The target is Protein LURP-one-related 7 from Arabidopsis thaliana: MADSETPYHPDPEDLRRIPVDLFASKKLPGLSSGDLGFADSSEHLVFILRKSSSSLKSLLDSSGVPLFSISRLHNGVWELHKGDVEKRKDLVLTVKRTSKRFSKTESEVSFAGESSENLVIKGVPFQKSCTIYSQDSIVAQTSLMYKLRQIYVGRSKFRLTIFPGSIDHSLVVAMVAIFLQG

The starting binder is a nanobody, numbered sequentially rather than by an antibody scheme: ELQLVESGGGLVQAGGSLTVSCAASGFTFDDYAMGWSRQAPGKERELVAGITSGGSTYYADTVKGRFTISRDNAKNTLYLQMNSLKPEDTAMYYCAADEYFGSEWSDFDYWGQGTQVTVSG

The two are predicted to dock like this:
Amino acid sequence: MADSETPYHPDPEDLRRIPVDLFASKKLPGLSSGDLGFADSSEHLVFILRKSSSSLKSLLDSSGVPLFSISRLHNGVWELHKGDVEKRKDLVLTVKRTSKRFSKTESEVSFAGESSENLVIKGVPFQKSCTIYSQDSIVAQTSLMYKLRQIYVGRSKFRLTIFPGSIDHSLVVAMVAIFLQG
Amino acid sequence: ELQLVESGGGLVQAGGSLTVSCAASGFTFDDYAMGWSRQAPGKERELVAGITSGGSTYYADTVKGRFTISRDNAKNTLYLQMNSLKPEDTAMYYCAADEYFGSEWSDFDYWGQGTQVTVSG
């Protein structure tokens, strides 16, 4: 059988056991004006959110390759589609608000296709407060860098912590971007 | 060009009410987070109220229960209804817009020129 051996690679399970922090900001090295960047702790861009047209935003990788398009329907439901901001492509998930009490919001994520593990997002969108749950487990959570007047360097908008799990980080970032706009 | 033009400011007696408005043009209003910030002489600008494109609202503790933010997407207009006004509410009130999210620190991309609200008494 053809050997697929490559140079040393870390065990994927070891990588999954460590939470990943991404930092959202409009001012990062390599980020174009008008974009919102998600960077690692060294300020290296990982994802870019860009307005593509009046009702559409794209989530891009660090090289600017479109991963998903984000759109809001008139009924308040959000859709995530694969690829560029072209007209309707493969639907990946929808996000629908299910509860709003005072400033607190709850939304449900429904994945397209047969693997239908619904997620719940809770938080306060305007304050950039967002926690994504898979049943009783936390998938990801945002942190308010300056809410409590703690000492932090520079202008940071928020931190997103993605906990070990099976959900693609680009999908987590897309869900956070959707929730914080709704 | 994106423009935000505030109106409706004026002189009002303590305990009174006032509505300020912000007319927006040059962008798809529905897609933006909007906010009202204010700045009194000698003070830092502070976010008073915010509303996301999806309708979620935020209020500063100093105005909660007295002020109401709303948006009329058909008219591209943002409103701030201010009730039970106090002399401490005296400030220049600025409309603001952000393409992605709101900000508690009045860190918006676009700003209007402001409308003065003066509360006497």

The site centres on a hydrophobic patch of the target (Leu36, Leu49, Phe158, Ala177, Leu180), which holds Tyr100 and Phe101 of the binder's CDR3 loop. Around it lie the target's basic Lys26, Lys51, Lys57 and Arg72, while CDR2 meets the target's Pro125, Phe126 and C-terminus. All structures and binding outcomes here are computed, not measured. Each candidate is built on the incumbent, the best design so far, and compared with it.

Carrying Ser103→Glu/Glu104→Trp, the binder is predicted to bind like the starting design. In CDR3, Glu103 gains salt bridges to target Lys128 and Lys157, while position 104 trades its bridge to target Lys147 for contact with Gln127, Leu144 and Tyr146. Gains and losses may cancel, and the start remains the incumbent.

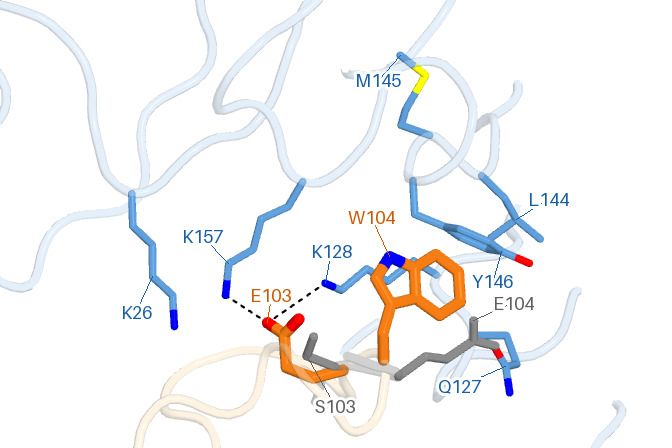
Ser103→Glu/Glu104→Trp, with old side chains gray, new ones orange, and target residues including Lys128, Tyr146 and Lys157 blue. Here and below, any dashes link polar atoms that lie close in one sampled model; a bond that most other predictions lack is treated as absent in the text.

In silico, the affinity of Glu99→Thr/Ser103→Glu/Glu104→Tyr falls far below the incumbent's. Binder Glu99 ordinarily lies against target Lys51, with its backbone bonded to Lys57. A short, branched threonine might disturb this stretch of CDR3, but the candidate cannot be placed reliably on the target, so the cause is uncertain.

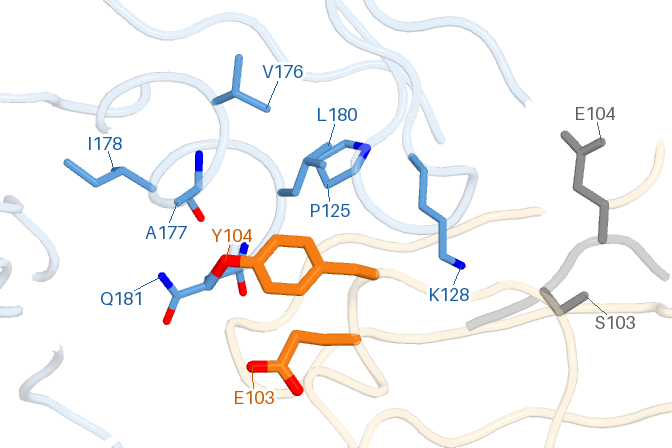
Ser103→Glu/Glu104→Tyr near target Pro125, Lys128 and Leu180, with the old binder overlaid on the new pose.

In this binder, Tyr32→Trp/Tyr100→Glu/Gly102→Ser sharply reduces predicted binding. The incumbent's Tyr32, in CDR1, hydrogen-bonds to target Lys51, its Tyr100 rests on target Leu36 and Leu49, and its Gly102 skims target Phe126. Putting a carboxylate among leucines is plausibly costly, but with three mutations and no trustworthy pose, that remains an inference.

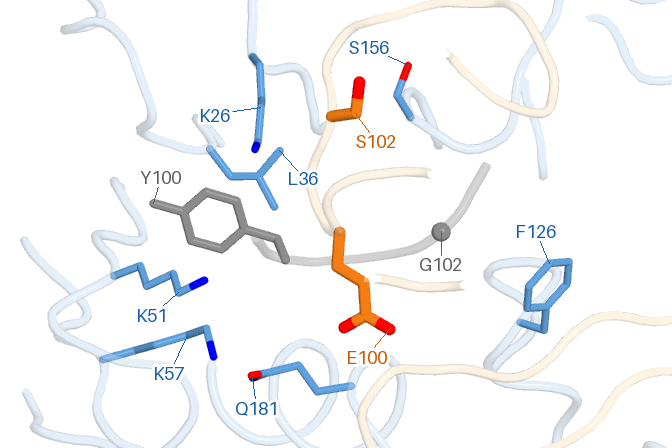
Tyr100→Glu/Gly102→Ser among target Leu36, Lys51, Lys57 and Phe126.

For Ser53→Glu/Glu99→Gln, the computed call is improved binding. In CDR2, Ser53 offers hydrogen bonds to target Arg72 and Gln181. The longer, charged Glu53 forms salt bridges with target Lys57 and Arg72, leans on Trp78 and bonds to Gln181 through its backbone. Binder Gln99 only grazes the lysines that Glu99 engages. An acid facing the basic rim is the likelier explanation, though neither mutation is tested alone. Both carry forward.

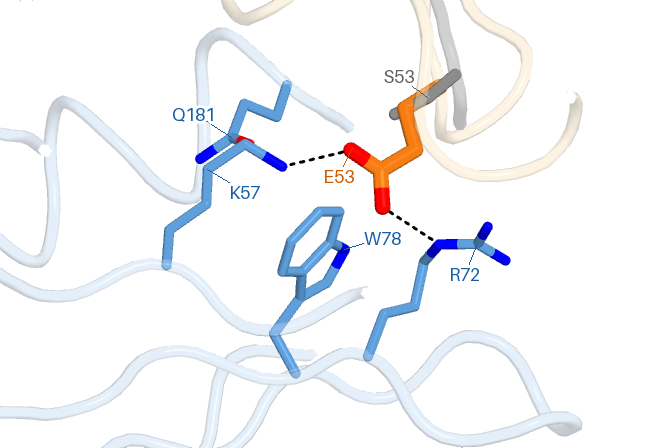
Ser53→Glu beside target Lys57, Arg72, Trp78 and Gln181.

Carrying Tyr32→Gln/Gly55→Tyr/Ser56→His/Asp107→Val, the binder is expected to bind far worse than the incumbent. Beforehand, these four binder residues contact target Lys51, Lys100, Pro125 and Ser156, respectively; afterwards, the modelled complex is too uncertain to read. Two rings may crowd the closely fitted CDR2 turn at 55 and 56, though the other mutations could also be responsible.

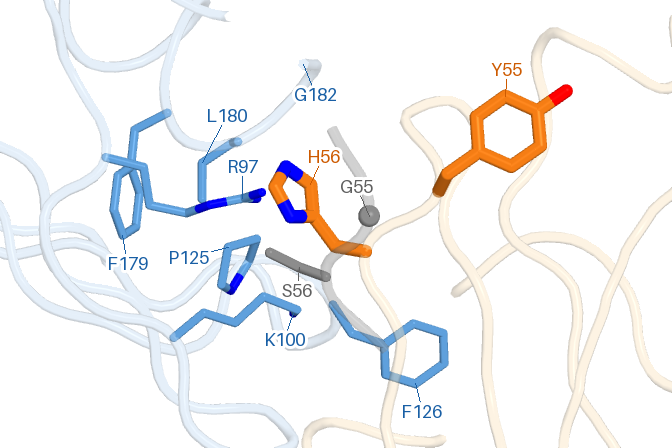
Gly55→Tyr/Ser56→His near target Arg97, Lys100, Pro125 and Gly182.

In silico, the affinity of Ser103→Glu/Glu104→Tyr/Trp105→Ser/Ser106→Gly improves on the incumbent's. Two glancing CDR3 contacts become definite: Glu103 pairs with target Lys128, and Tyr104 settles against target Gln127. Binder Ser105 and Gly106 make no lasting contact but may let the loop rearrange. The same Glu103 and Tyr104 fare badly in the Thr99 candidate, so context evidently matters. All four mutations join the incumbent.

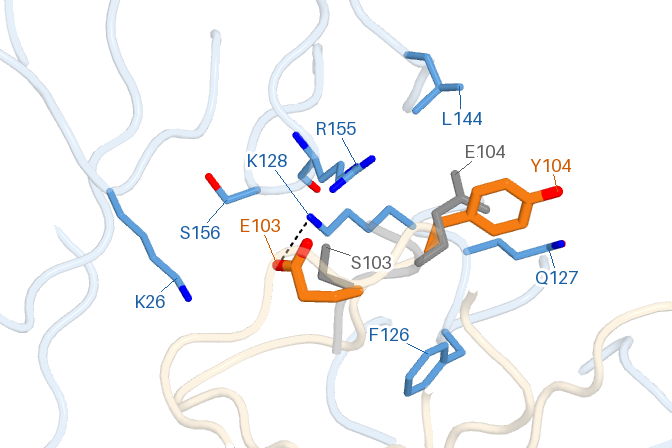
Ser103→Glu/Glu104→Tyr beside target Phe126, Gln127 and Lys128.

In this binder, Ala33→Ser/Tyr100→Trp leaves predicted binding about the same. Ser33, in CDR1, brushes target Phe126. Trp100 keeps the tyrosine's place on target Leu36 and Leu49 and reaches Lys26, Arg50 and Lys57, but loses the hydrogen bond to the Lys51 backbone. The broader ring may merely repay that loss, and neither mutation is kept.

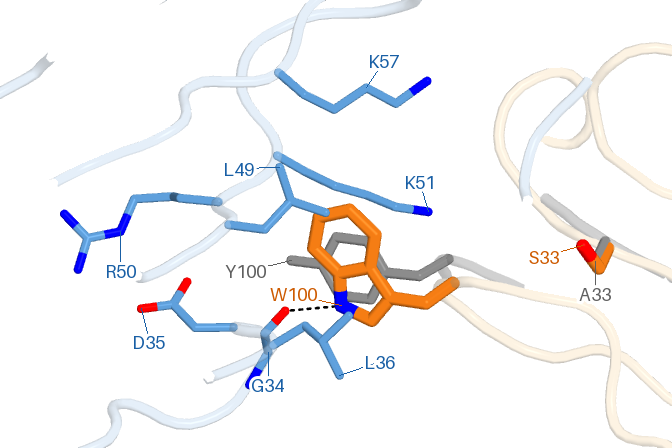
Ala33→Ser/Tyr100→Trp with target Gly34, Leu36, Leu49 and Lys51.

For Ser56→Asn/Tyr100→Trp, the computed call is essentially unchanged binding. Binder Asn56 retains the serine's contacts and adds hydrogen bonds to target Arg97, Lys100 and Thr105, while Trp100 sits much as before. Elsewhere, binder Glu53 loses its salt bridge to target Arg72. New bonds at an exposed edge often gain little, since they replace bonds to water. The incumbent stands.

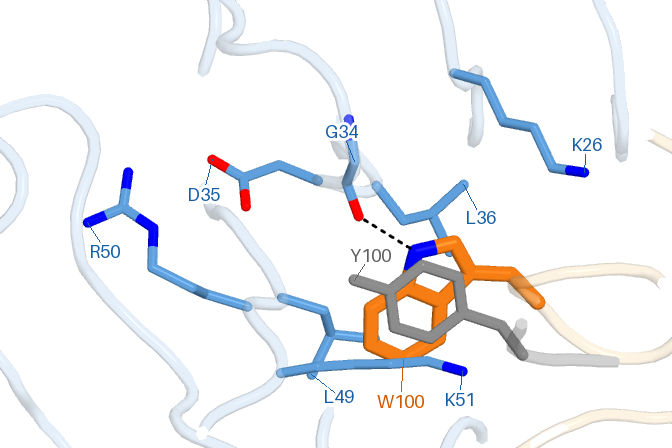
Tyr100→Trp among target Lys26, Leu36, Leu49 and Arg50.

Carrying Gly35→Ala/Tyr100→Trp/Glu103→Tyr/Tyr104→Trp, the binder is predicted to bind slightly better than the incumbent. Where Tyr104 meets only target Gln127, Trp104 lies among target Ala24, Ser25, Lys26, Leu36, Lys128 and Ser156 to Phe158. Such a pocket suits an indole, which can cover both hydrophobic residues and the aliphatic stems of lysines. Binder Tyr103 gives up the salt bridge to target Lys128 but rests on Phe126 and Gln127, with backbone hydrogen bonds to Phe126 and Lys128. Binder Trp100 takes its familiar place, and Ala35 just reaches target Phe126. The small gain belongs to the set, and all four carry forward.

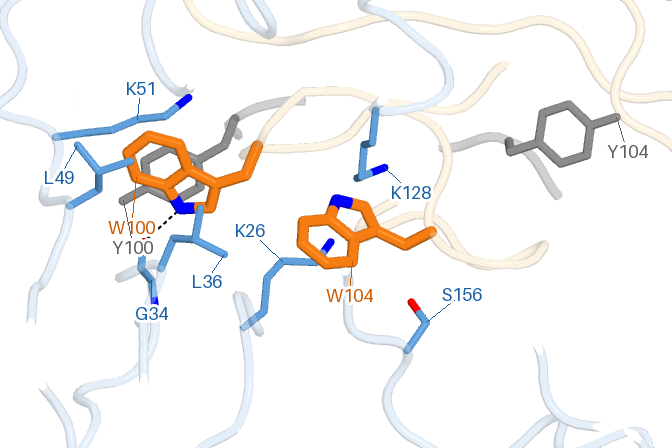
Tyr100→Trp/Tyr104→Trp with target Lys26, Leu36, Leu49, Lys128 and Ser156.

In silico, the affinity of Phe27→Arg/Ala96→Val/Tyr103→Glu is on par with the incumbent's. Binder positions 27 and 96 have no stable target contact before or after. Glu103 exchanges the tyrosine's contacts for a salt bridge to target Lys128 and a hydrogen bond to Ser156, apparently an even trade. Nothing is adopted.

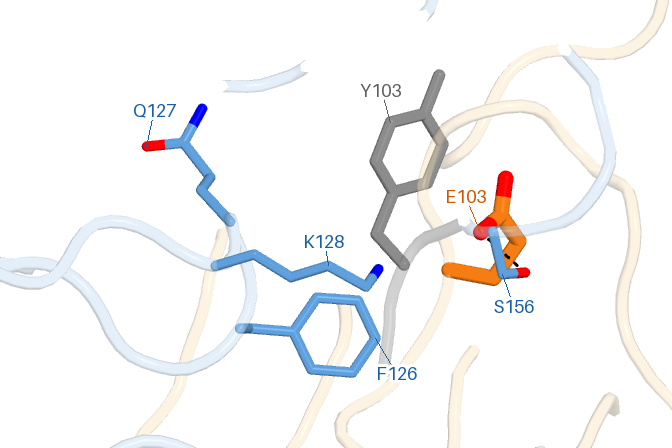
Tyr103→Glu beside target Phe126, Gln127, Lys128 and Ser156.

In this binder, Phe27→Arg/Ser105→Asp/Gly106→Ser does not appreciably alter modelled binding. Arg27 again finds no partner, position 105 loses a faint contact with target Ser156, and position 106 gains one with target Gly154. These positions seem too peripheral to matter here, and the incumbent stays.

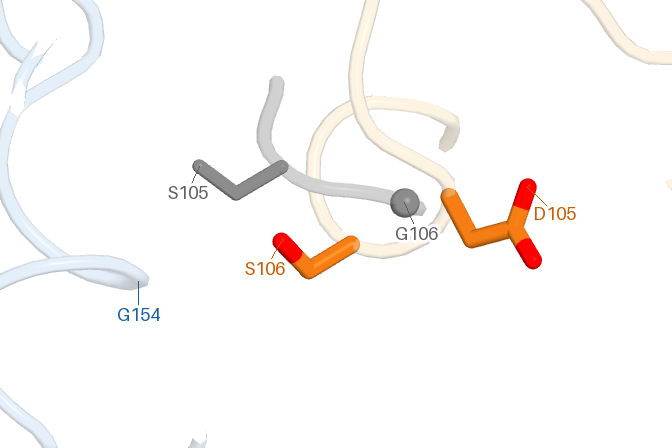
Ser105→Asp/Gly106→Ser near target Gly154, with the old binder overlaid on the new pose.

For Trp104→Tyr, the computed call is weakened binding. The tyrosine lies outside the pocket lined by target Lys26, Leu36 and Phe158, resting instead on Gln127, Leu144 and Tyr146, and binder Glu53 and Gly54 lose backbone hydrogen bonds. This single mutation isolates the value of Trp104, which is retained. In the first candidate, however, Trp104 occupies that same alternative surface with no net gain, so the benefit probably depends on the ring reaching the pocket.

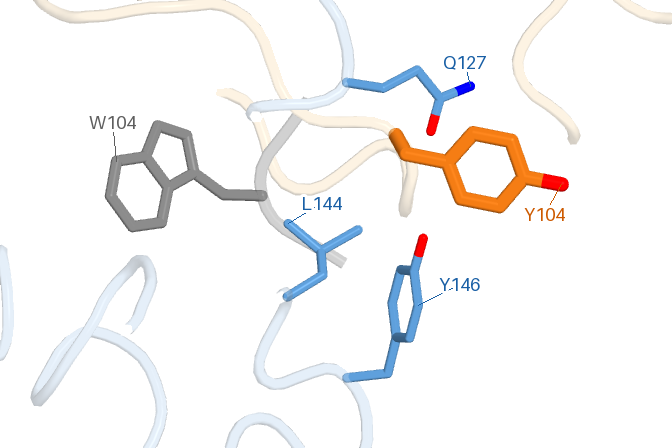
Trp104→Tyr near target Gln127, Leu144 and Tyr146, with the old binder overlaid on the new pose.

Carrying Phe27→Arg alone, the binder is expected to bind like the incumbent. Neither side chain at this CDR1 position engages the target. Nearby, binder Asp31 gains a salt bridge to target Lys51 without evident benefit, and Phe27 stays.

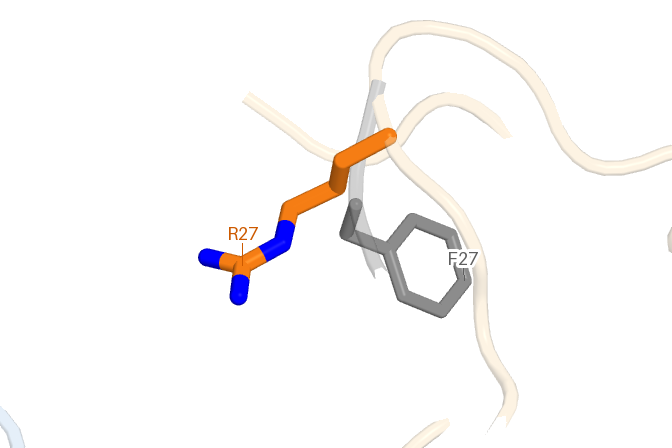
Phe27→Arg, with no target residue close enough to draw.

In silico, the affinity of Phe27→Arg/Tyr103→Glu roughly matches the incumbent's. Arg27 remains off the interface, while Glu103 now lies along target Gly154, Arg155 and Ser156, hydrogen-bonding to the serine with no bridge to Lys128. Binder position 103 seems to have several comparable options, and neither mutation is taken up.

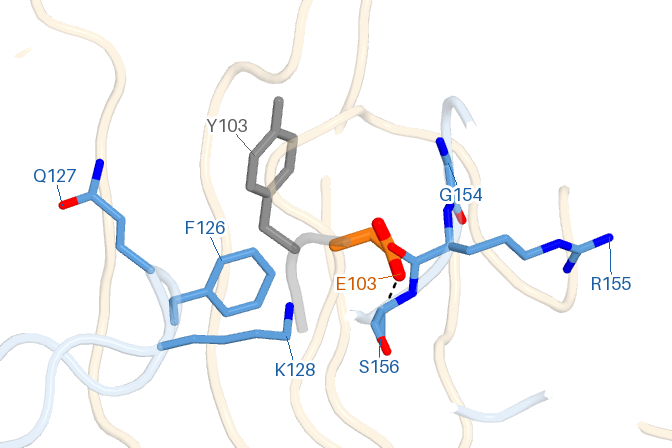
Tyr103→Glu with target Phe126, Lys128, Gly154, Arg155 and Ser156.

The best design overall carries Gly35→Ala/Ser53→Glu/Glu99→Gln/Tyr100→Trp/Ser103→Tyr/Glu104→Trp/Trp105→Ser/Ser106→Gly. Its interface is confidently modelled, and it is predicted to bind far better than the start: ELQLVESGGGLVQAGGSLTVSCAASGFTFDDYAMAWSRQAPGKERELVAGITEGGSTYYADTVKGRFTISRDNAKNTLYLQMNSLKPEDTAMYYCAADQWFGYWSGDFDYWGQGTQVTVSG

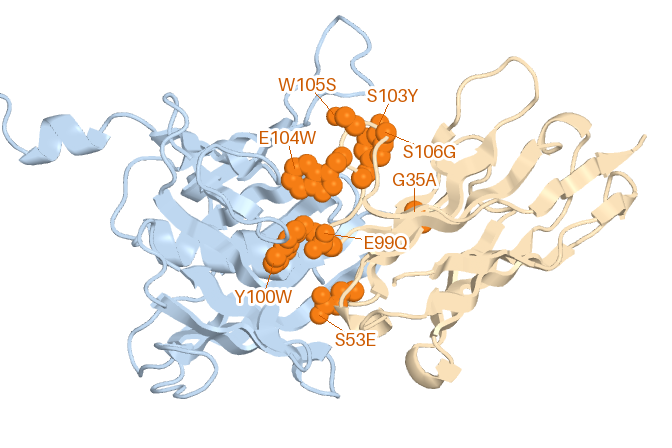
The final complex, with the target pale blue, the binder pale orange, and side chains that differ from the start as orange spheres.

Against this target, the predictions favor an aromatic CDR3 flanked by acids. Binder position 100 takes tyrosine or tryptophan against target Leu36 and Leu49, and position 104 prefers tryptophan to tyrosine when it can reach the pocket by target Lys26 and Phe158. Position 103 accepts tyrosine or glutamate, and small residues at 105 and 106 accompany an improvement. Binder Phe101 covers the hydrophobic patch, and binder Leu47, Tyr58 and Phe108 surround target Phe126, although their importance is inferred from contacts alone. At the rim, binder Asp31 and Glu53 pair with target Lys57, and binder Asp98 and Asp109 with target Lys26.

The predictions disfavor combinations that put threonine at binder position 99, an acid at 100 or bulky rings at 55 and 56, though none of these is tested alone. They also suggest little return from arginine at 27 or from extra hydrogen bonds at 56.